# Substitutions in an antibody Fv against an ABM domain protein

The surface covered by this antibody spans strands, helices and connecting loops of an ABM domain-containing protein from the Terrabacteria group, and it mixes nonpolar side chains with charges of both signs. All structures and binding effects described here were predicted by computation, not measured in a laboratory.

Target sequence: MSVVKINAIHVPEGKGPELEQASRPVPTRWTPGFEGFQLLRPVKGDDRYFVVTTWATEEDYRNWRDGKAGEHHGGDRRPVATGADLLEFETVEF

Starting Fv: VH: EVQLVESGGGLVQPGGSLRLSCVASGLTIGPYAMSWVRQAPGKGLEWVSAISGYEDYTYYSDSVKGRFTISRDSSMNTLYLQMDSLRVEDTAVYFCARNNAQGLFIFLLLEFGLAYWGQGTLVTVSS VL: QSVVTQPPSVSAAPGQKVTISCSGGSFNIGSFSVSWYQQLPGTAPKLLIYDNNIRRSGIPDRFSGSKSGTSATLDITGLQTGDEADYYCGTADIFEGRGVFGGGTKLTVL

Structure prediction before any mutation:
Amino acid sequence: MSVVKINAIHVPEGKGPELEQASRPVPTRWTPGFEGFQLLRPVKGDDRYFVVTTWATEEDYRNWRDGKAGEHHGGDRRPVATGADLLEFETVEF
Amino acid sequence: EVQLVESGGGLVQPGGSLRLSCVASGLTIGPYAMSWVRQAPGKGLEWVSAISGYEDYTYYSDSVKGRFTISRDSSMNTLYLQMDSLRVEDTAVYFCARNNAQGLFIFLLLEFGLAYWGQGTLVTVSS
Amino acid sequence: QSVVTQPPSVSAAPGQKVTISCSGGSFNIGSFSVSWYQQLPGTAPKLLIYDNNIRRSGIPDRFSGSKSGTSATLDITGLQTGDEADYYCGTADIFEGRGVFGGGTKLTVL
């Protein structure tokens, strides 16, 4: 049911610690529907960092992305095209 | 009505200082990244500095690092840029802008766009 | 010169289509999404497109954006004389110029 959004980021050799310092997501817990944040450091297989955000619904993500989190959602909503380079997942329930 | 209004620009000699202010009304700045963007006469846009939401982490372009200081007072809904050791190359219109999304990571600086802009304040650095 | 490049100018007649390119590298466009701004003479920039291809509310659908690899494009169809402006792409860069704009493209409608 949860929605997962992943940005894969190229980082120059030796600059990982600087990215990690700059990427602290404080305090996103006040954003409606936000469920979590992870920054994944590459170890093997891929050399990119992954910025992972988890949302209760697709709409919660879109409201945050569009600057509408916590705002009244008036009738000027247009269809949202899928993000071209964003990796998008749903969690599987067992 | 949403507004960002810059002030504090003017004429200053090289080596001088100025402090710019940007007052927000109709929107809150506390949870959002804020940026200063400048434009020299007849030139393109140049990002200058940003400050994160809530924790006030600061970021600077290499051209101003060590000379400029971004800050804000969320209780007054106001963003500042302290500009020291000014150079002729700093002559530009300075815009205040707010990011579209809440929270802050380096990757959100321009990624979701600068949705709100002031009209700018002119800084002229000349002998 | 910006690490993200745009053609300095483009032109076409009213009703025609133009494409404005934005070219970068792995540490900017290749990692981060692109936004597009319109700047009419003597005014502040106005956000048109963010997250590569999402039009801001109130922007006509004759403006569209896309991104592929380390390049992005803004397409404007049905050109009107009121579209004459400078157009900038913007993105993040991981370290150099943390926020970066392309050099800008002057659109002339003939």

Numbering runs sequentially along each chain. Binder residues are marked VH or VL, and unmarked residues belong to the target. Each variant was built on and compared with the template, the best design up to that point.

## VH G to N at position 53, VL F to T at 27 and Y to L at 50

VH G53 grazed the target's V26, VL F27 lay against loop residues H10, V11 and P12, and framework residue VL Y50 hydrogen-bonded to D66. Introducing these substitutions lowered predicted affinity. The variant could not be placed reliably on the target. Losing the aromatic side chains may have mattered, but the effects could not be separated.

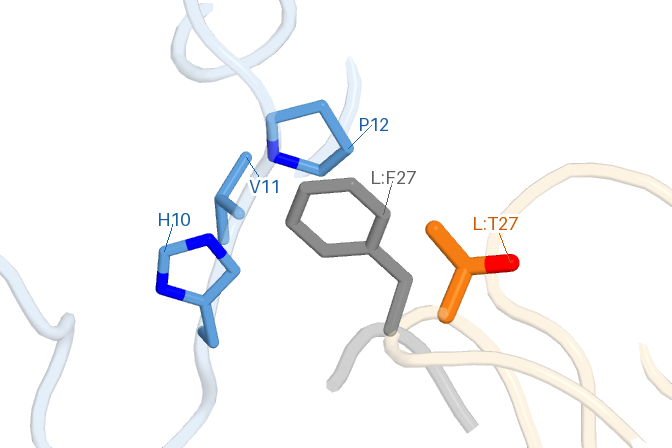
VL F to T at position 27 beside H10, V11 and P12, with the old side chain gray, the new one orange and target residues blue. In every panel, a dashed line is a polar contact in that particular model; the text follows the consensus of the predictions, so the two can differ.

## VL I to K at position 94

VL I94, in CDR-L3, rested against the target's P12. Our calculations indicated that lysine here strongly disfavored complex formation. No dependable pose emerged. A proline ring offers nonpolar surface and nothing to balance a charge, which probably made it a poor partner for lysine.

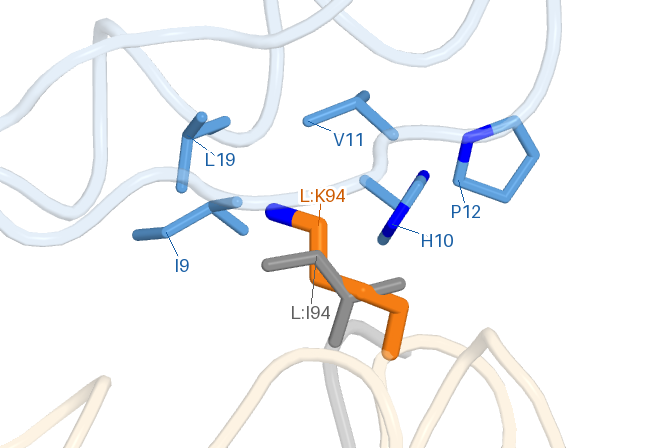
VL I to K at position 94, laid onto the template's pose, near I9, H10, V11, P12 and L19.

## VH G to S at position 103, F to E at 105 and F to H at 112

Within CDR-H3, VH G103 brushed T28, VH F105 contacted S23 and F37, and VH F112 met W64 and R65. The predicted outcome for target engagement was a large loss. The binding geometry became uncertain. Making both phenylalanines polar plausibly weakened nonpolar packing, although losing the flexible glycine could also have contributed.

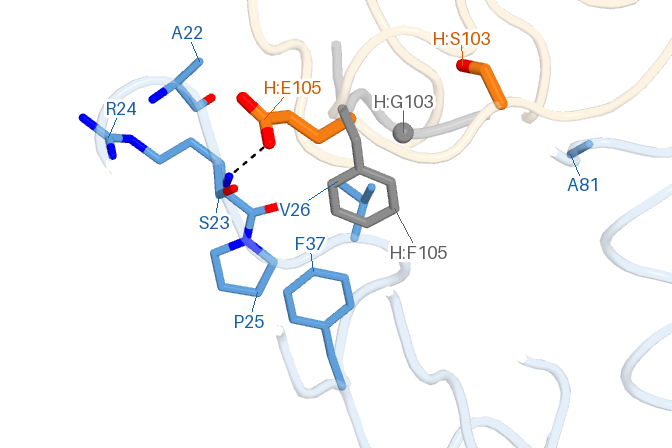
VH F to E at position 105 and G to S at 103, with target residues A22 to V26, F37 and A81.

## VH E to A at position 111

VH E111, in CDR-H3, only skimmed the target's N7. Introducing alanine raised predicted affinity, and this variant became the template. VH A111 made no persistent contact, so the gain may have come from removing a charge that had no partner at the interface.

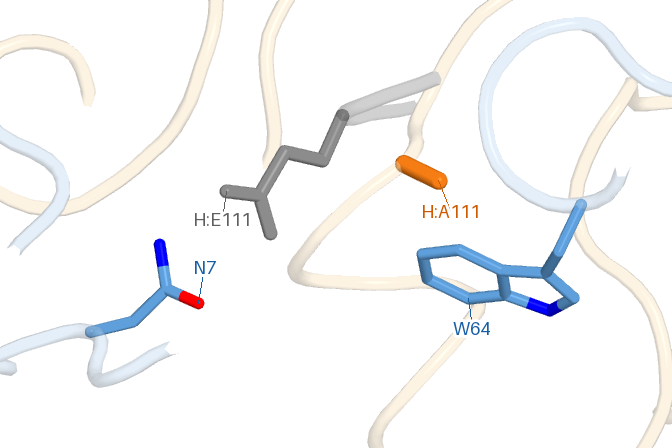
VH E to A at position 111, with N7 and W64.

## VH E to Y at position 55, N to S at 100 and F to Y at 105

In the new template, VH E55 touched P25, VH N100 lightly met W64 through G67, and VH F105 grazed L19, A22 and S23. Our calculations indicated that the combination disfavored complex formation. VH Y55 reached W30, VH Y105 settled against L19 and A22, and VH S100 remained loosely engaged. These contacts did not explain the decline.

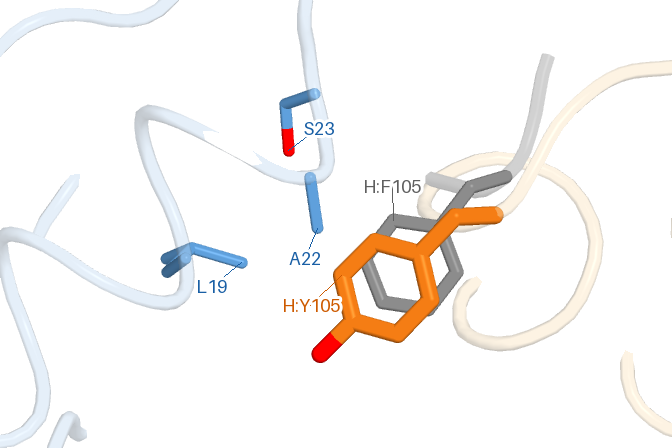
VH F to Y at position 105 beside L19, A22 and S23.

## VH N to L at position 100 and Q to E at 102, VL S to V at 26

VH N100 sat loosely along W64 through G67, VH Q102 made a backbone hydrogen bond to W64, and VL S26 touched H10. The computed outcome for engagement was an improvement, and all three substitutions were carried forward.

The pose shifted. VH L100 lay against D66 and G67, VH E102 added a hydrogen bond to T31 while preserving the bond to W64, and VL V26 stayed on H10. Closer packing and the added bond probably helped, though the credit belonged to the set.

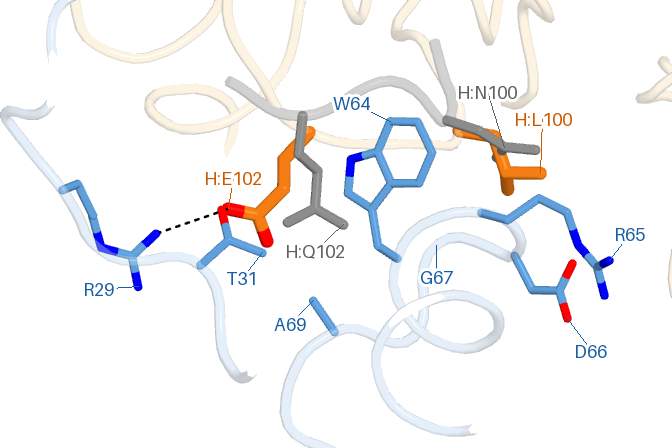
VH Q to E at position 102 and N to L at 100, with R29, T31, W64 to G67 and A69.

## VH E to L at position 102

VH E102 hydrogen-bonded to T31 and, through its backbone, to W64. Introducing leucine reduced predicted affinity. VH L102 touched T31, W64 and A69 but formed neither bond. Elsewhere, VL I54 gained V80 and VH L100 lost D66. Nonpolar contact apparently could not replace hydrogen bonding here.

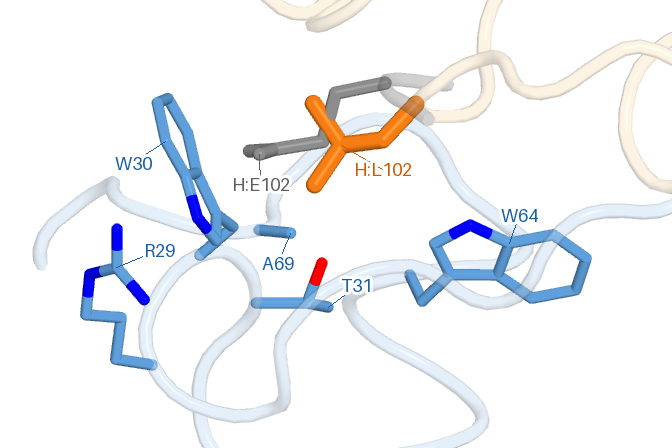
VH E to L at position 102, with R29, W30, T31, W64 and A69.

## VL R to K at position 98

VL R98 had formed a salt bridge with E18 in the starting design but had no lasting contact in this template. Our calculations indicated that lysine was roughly neutral toward complex formation, and the template stayed. VL K98 was equally unengaged, as might be expected of a conservative exchange away from the contact surface.

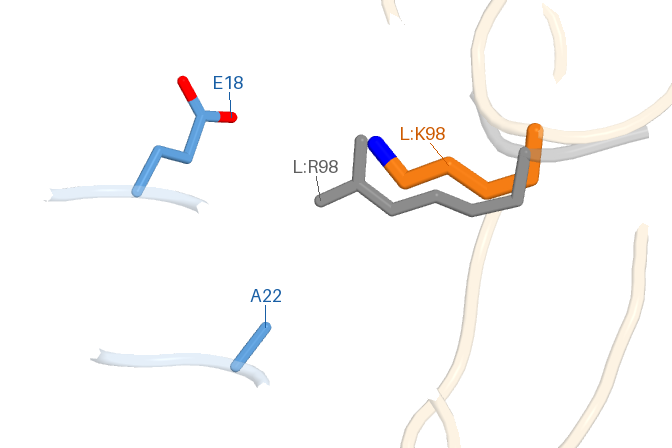
VL R to K at position 98, with E18 and A22.

## VH A to Q at position 111, VL S to N at 31 and G to R at 97

VH A111 by now touched W64. VL S31 contacted I9 and hydrogen-bonded to the H10 backbone, while VL G97 had no regular partner. The predicted outcome for engagement was a gain, and this variant became the template.

VH Q111 retained W64 and hydrogen-bonded to the R65 backbone. VL N31 preserved the serine's interactions and added packing against H10, and VL R97 formed a salt bridge with E18. The longer side chains likely reached additional partners, but none was tested alone.

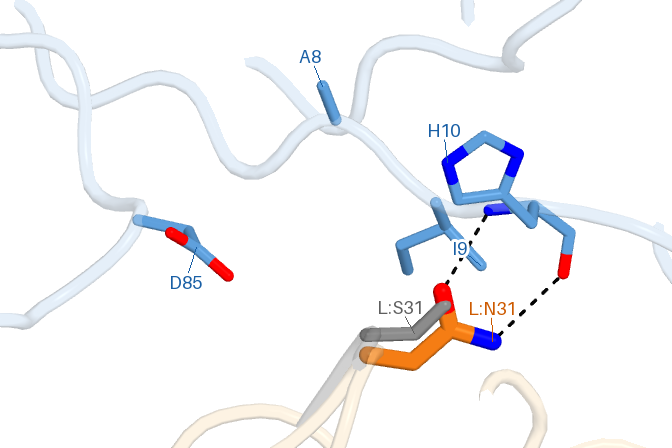
VL S to N at position 31, with A8, I9, H10 and D85.

## VH F to N at position 112

VH F112 no longer contacted the target consistently. Introducing asparagine left predicted affinity about the same, and the substitution was not kept. VH N112 also stayed clear of the target, suggesting that the ring was dispensable in this pose.

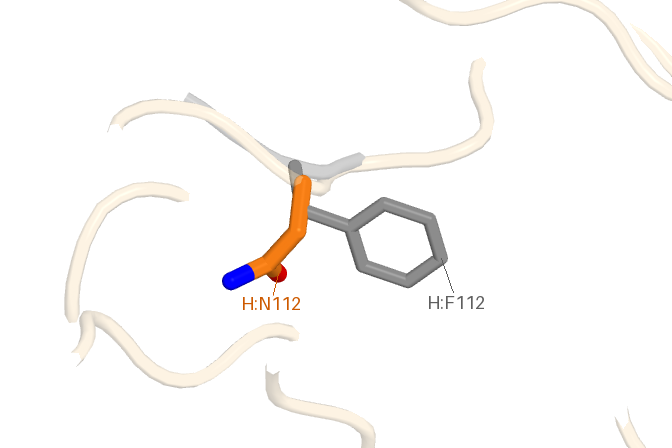
VH F to N at position 112, with no target residue close enough to be drawn.

## VH L to D at position 100

VH L100 lay against D66 and G67. Our calculations indicated that aspartate strongly disfavored complex formation. The pose moved, leaving VH D100 with only G67. VH A101 and VH E102 lost their interactions with W64, and VL I54 lost R65.

A new hydrogen bond from VH Q111 to the W64 backbone and a salt bridge from VL D51 to R65 did not compensate. Repulsion between the introduced carboxylate and the target's D66 was a likely cause.

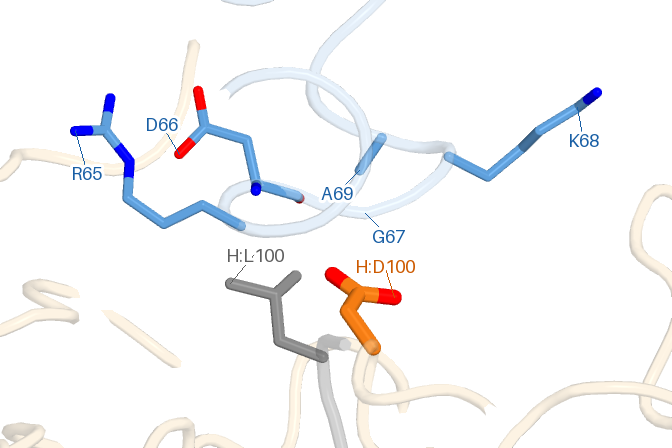
VH L to D at position 100 beside target residues R65 to A69.

## VH Y to V at position 54 and I to K at 106, VL F to I at 95

VH Y54 touched R29, VH I106 nestled against strand residues F37 and V51, and VL F95 met P12 and K15. The computed outcome for engagement was essentially no change, so the template stood.

In a shifted pose, VH K106 moved to A22, VH V54 grazed V26 and VL I95 brushed P12. VH F105 lost A22, and VH F107 lost F34 and T53. However, VH L104 gained F34, W55 and W64, perhaps making up the lost nonpolar contact.

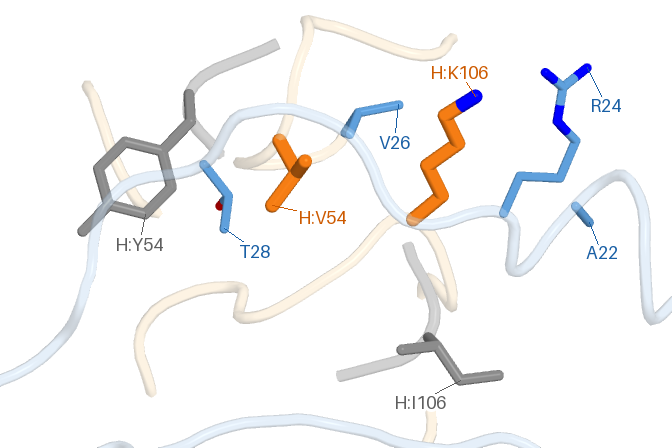
VH I to K at position 106 and Y to V at 54, with the old binder laid onto the new pose near A22, R24, V26 and T28.

## VH L to Y at position 100 and F to N at 107, VL R to M at 97

VH L100 contacted D66 and G67, VH F107 sat against F34, T53 and W64, and VL R97 paired with E18. Introducing these substitutions weakened predicted binding.

VH Y100 moved to R65, VH N107 disengaged, and VL M97 touched E18 without a salt bridge. VH Q111 lost its hydrogen bond, VH F105 lost A22, and VL F95 traded packing against K15 for a backbone hydrogen bond. Withdrawing a ring from an aromatic patch was one plausible cost.

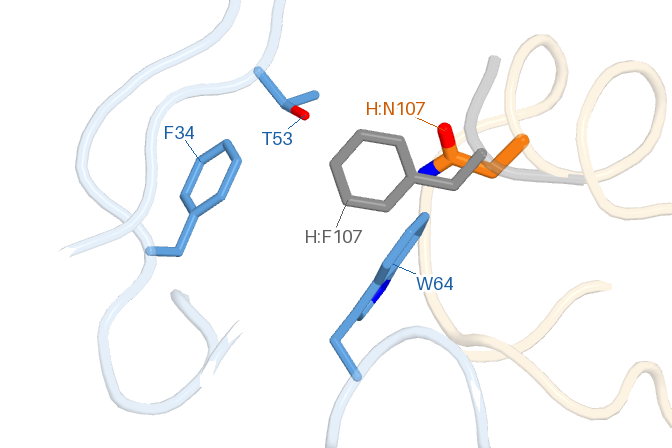
VH F to N at position 107, with F34, T53 and W64.

## VH F to I at position 105, L to Y at 110 and Q to E at 111

VH F105 touched A22, VH L110 met N7 and V51, and VH Q111 engaged W64 and the R65 backbone. Our calculations indicated that this set greatly disfavored complex formation.

The binder shifted, with VH I105 on S23, VH Y110 retaining only N7 and VH E111 detached. VH F107 lost F34, while VH F112 gained W64. Reshaping several CDR-H3 side chains together may have spoiled the loop's fit.

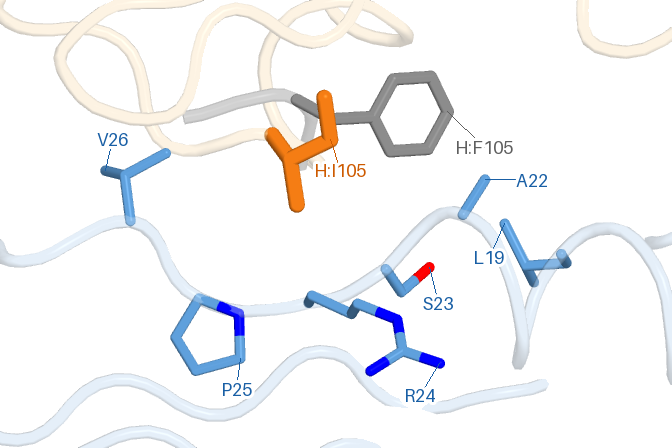
VH F to I at position 105, with L19 and A22 to V26.

## VH F to W at position 107 and Q to E at 111, VL R to T at 97

VH F107 contacted F34, T53 and W64, VH Q111 engaged W64 and R65, and VL R97 paired with E18. The predicted outcome for engagement was little change, and the template was retained.

VH W107 lay against L19, VH E111 had no stable partner, and VL T97 only grazed E18. Tryptophan may have offset the losses. Neither the glutamine's hydrogen bond nor the salt bridge appeared indispensable, and this glutamate alone seemed unlikely to explain the previous variant's large drop.

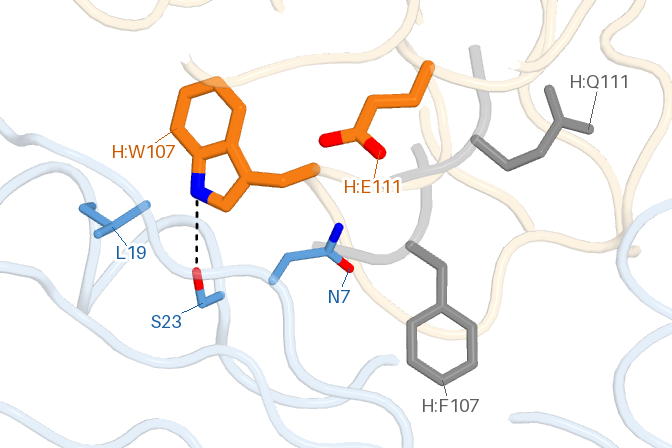
VH F to W at position 107 and Q to E at 111, with the old binder laid onto the new pose near N7, L19 and S23.

## VL F to H at position 95

VL F95 rested against P12 and K15. Introducing histidine kept predicted affinity at about the same level, and it was not adopted. VL H95 retained P12 but lost K15, while VH Y54 gained a hydrogen bond to the W30 backbone. The smaller ring apparently covered the proline adequately.

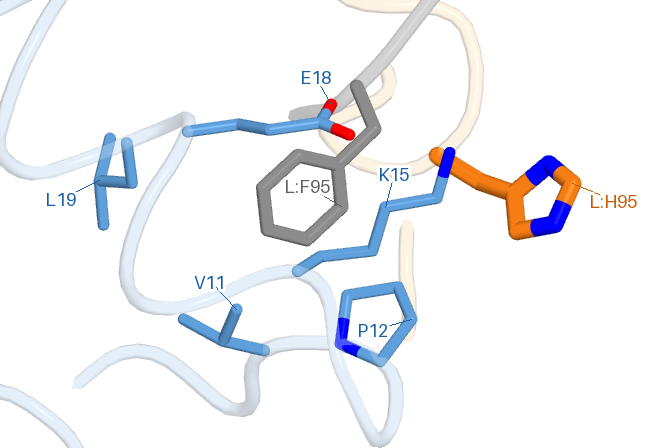
VL F to H at position 95, with V11, P12, K15, E18 and L19.

## The resulting design

The best design carried VH L100, E102 and Q111 with VL V26, N31 and R97. Its predicted binding was far better than that of the starting Fv, with moderate confidence in the modelled interface.

Final Fv: VH: EVQLVESGGGLVQPGGSLRLSCVASGLTIGPYAMSWVRQAPGKGLEWVSAISGYEDYTYYSDSVKGRFTISRDSSMNTLYLQMDSLRVEDTAVYFCARNLAEGLFIFLLLQFGLAYWGQGTLVTVSS VL: QSVVTQPPSVSAAPGQKVTISCSGGVFNIGNFSVSWYQQLPGTAPKLLIYDNNIRRSGIPDRFSGSKSGTSATLDITGLQTGDEADYYCGTADIFERRGVFGGGTKLTVL

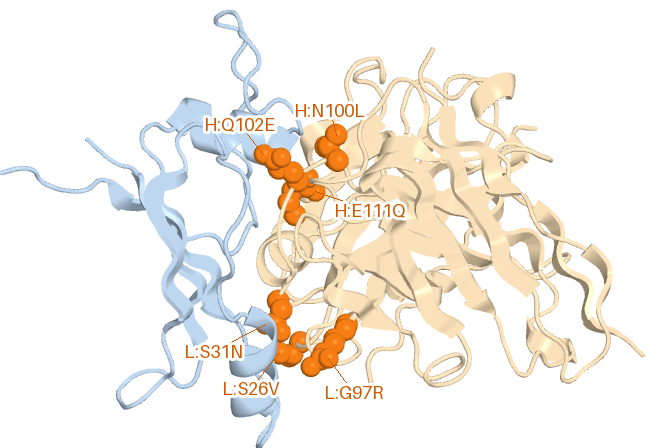
The whole final complex, with the target pale blue, the binder pale orange and side chains that differ from the start as orange spheres.

## What the predictions favored on this target

Single substitutions gave the clearest guidance. The predictions favored leucine at VH 100 beside D66 and G67, a hydrogen-bonding side chain such as glutamate at VH 102 facing T31, and a nonpolar residue at VL 94 against P12. They disfavored aspartate, leucine and lysine at those positions, respectively. At VH 111, an uncharged residue was generally preferable.

Combined substitutions pointed more tentatively to a large aromatic at VH 107, phenylalanine at VH 105 and leucine at VH 110 over the target's helix and strand surface. They also supported keeping VL F27 and VL N31 along I9 to P12, and VL Y50 at D66. Arginine at VL 97 complemented E18 but seemed replaceable, while VH 112, VL 95 and VL 98 tolerated change in the later templates.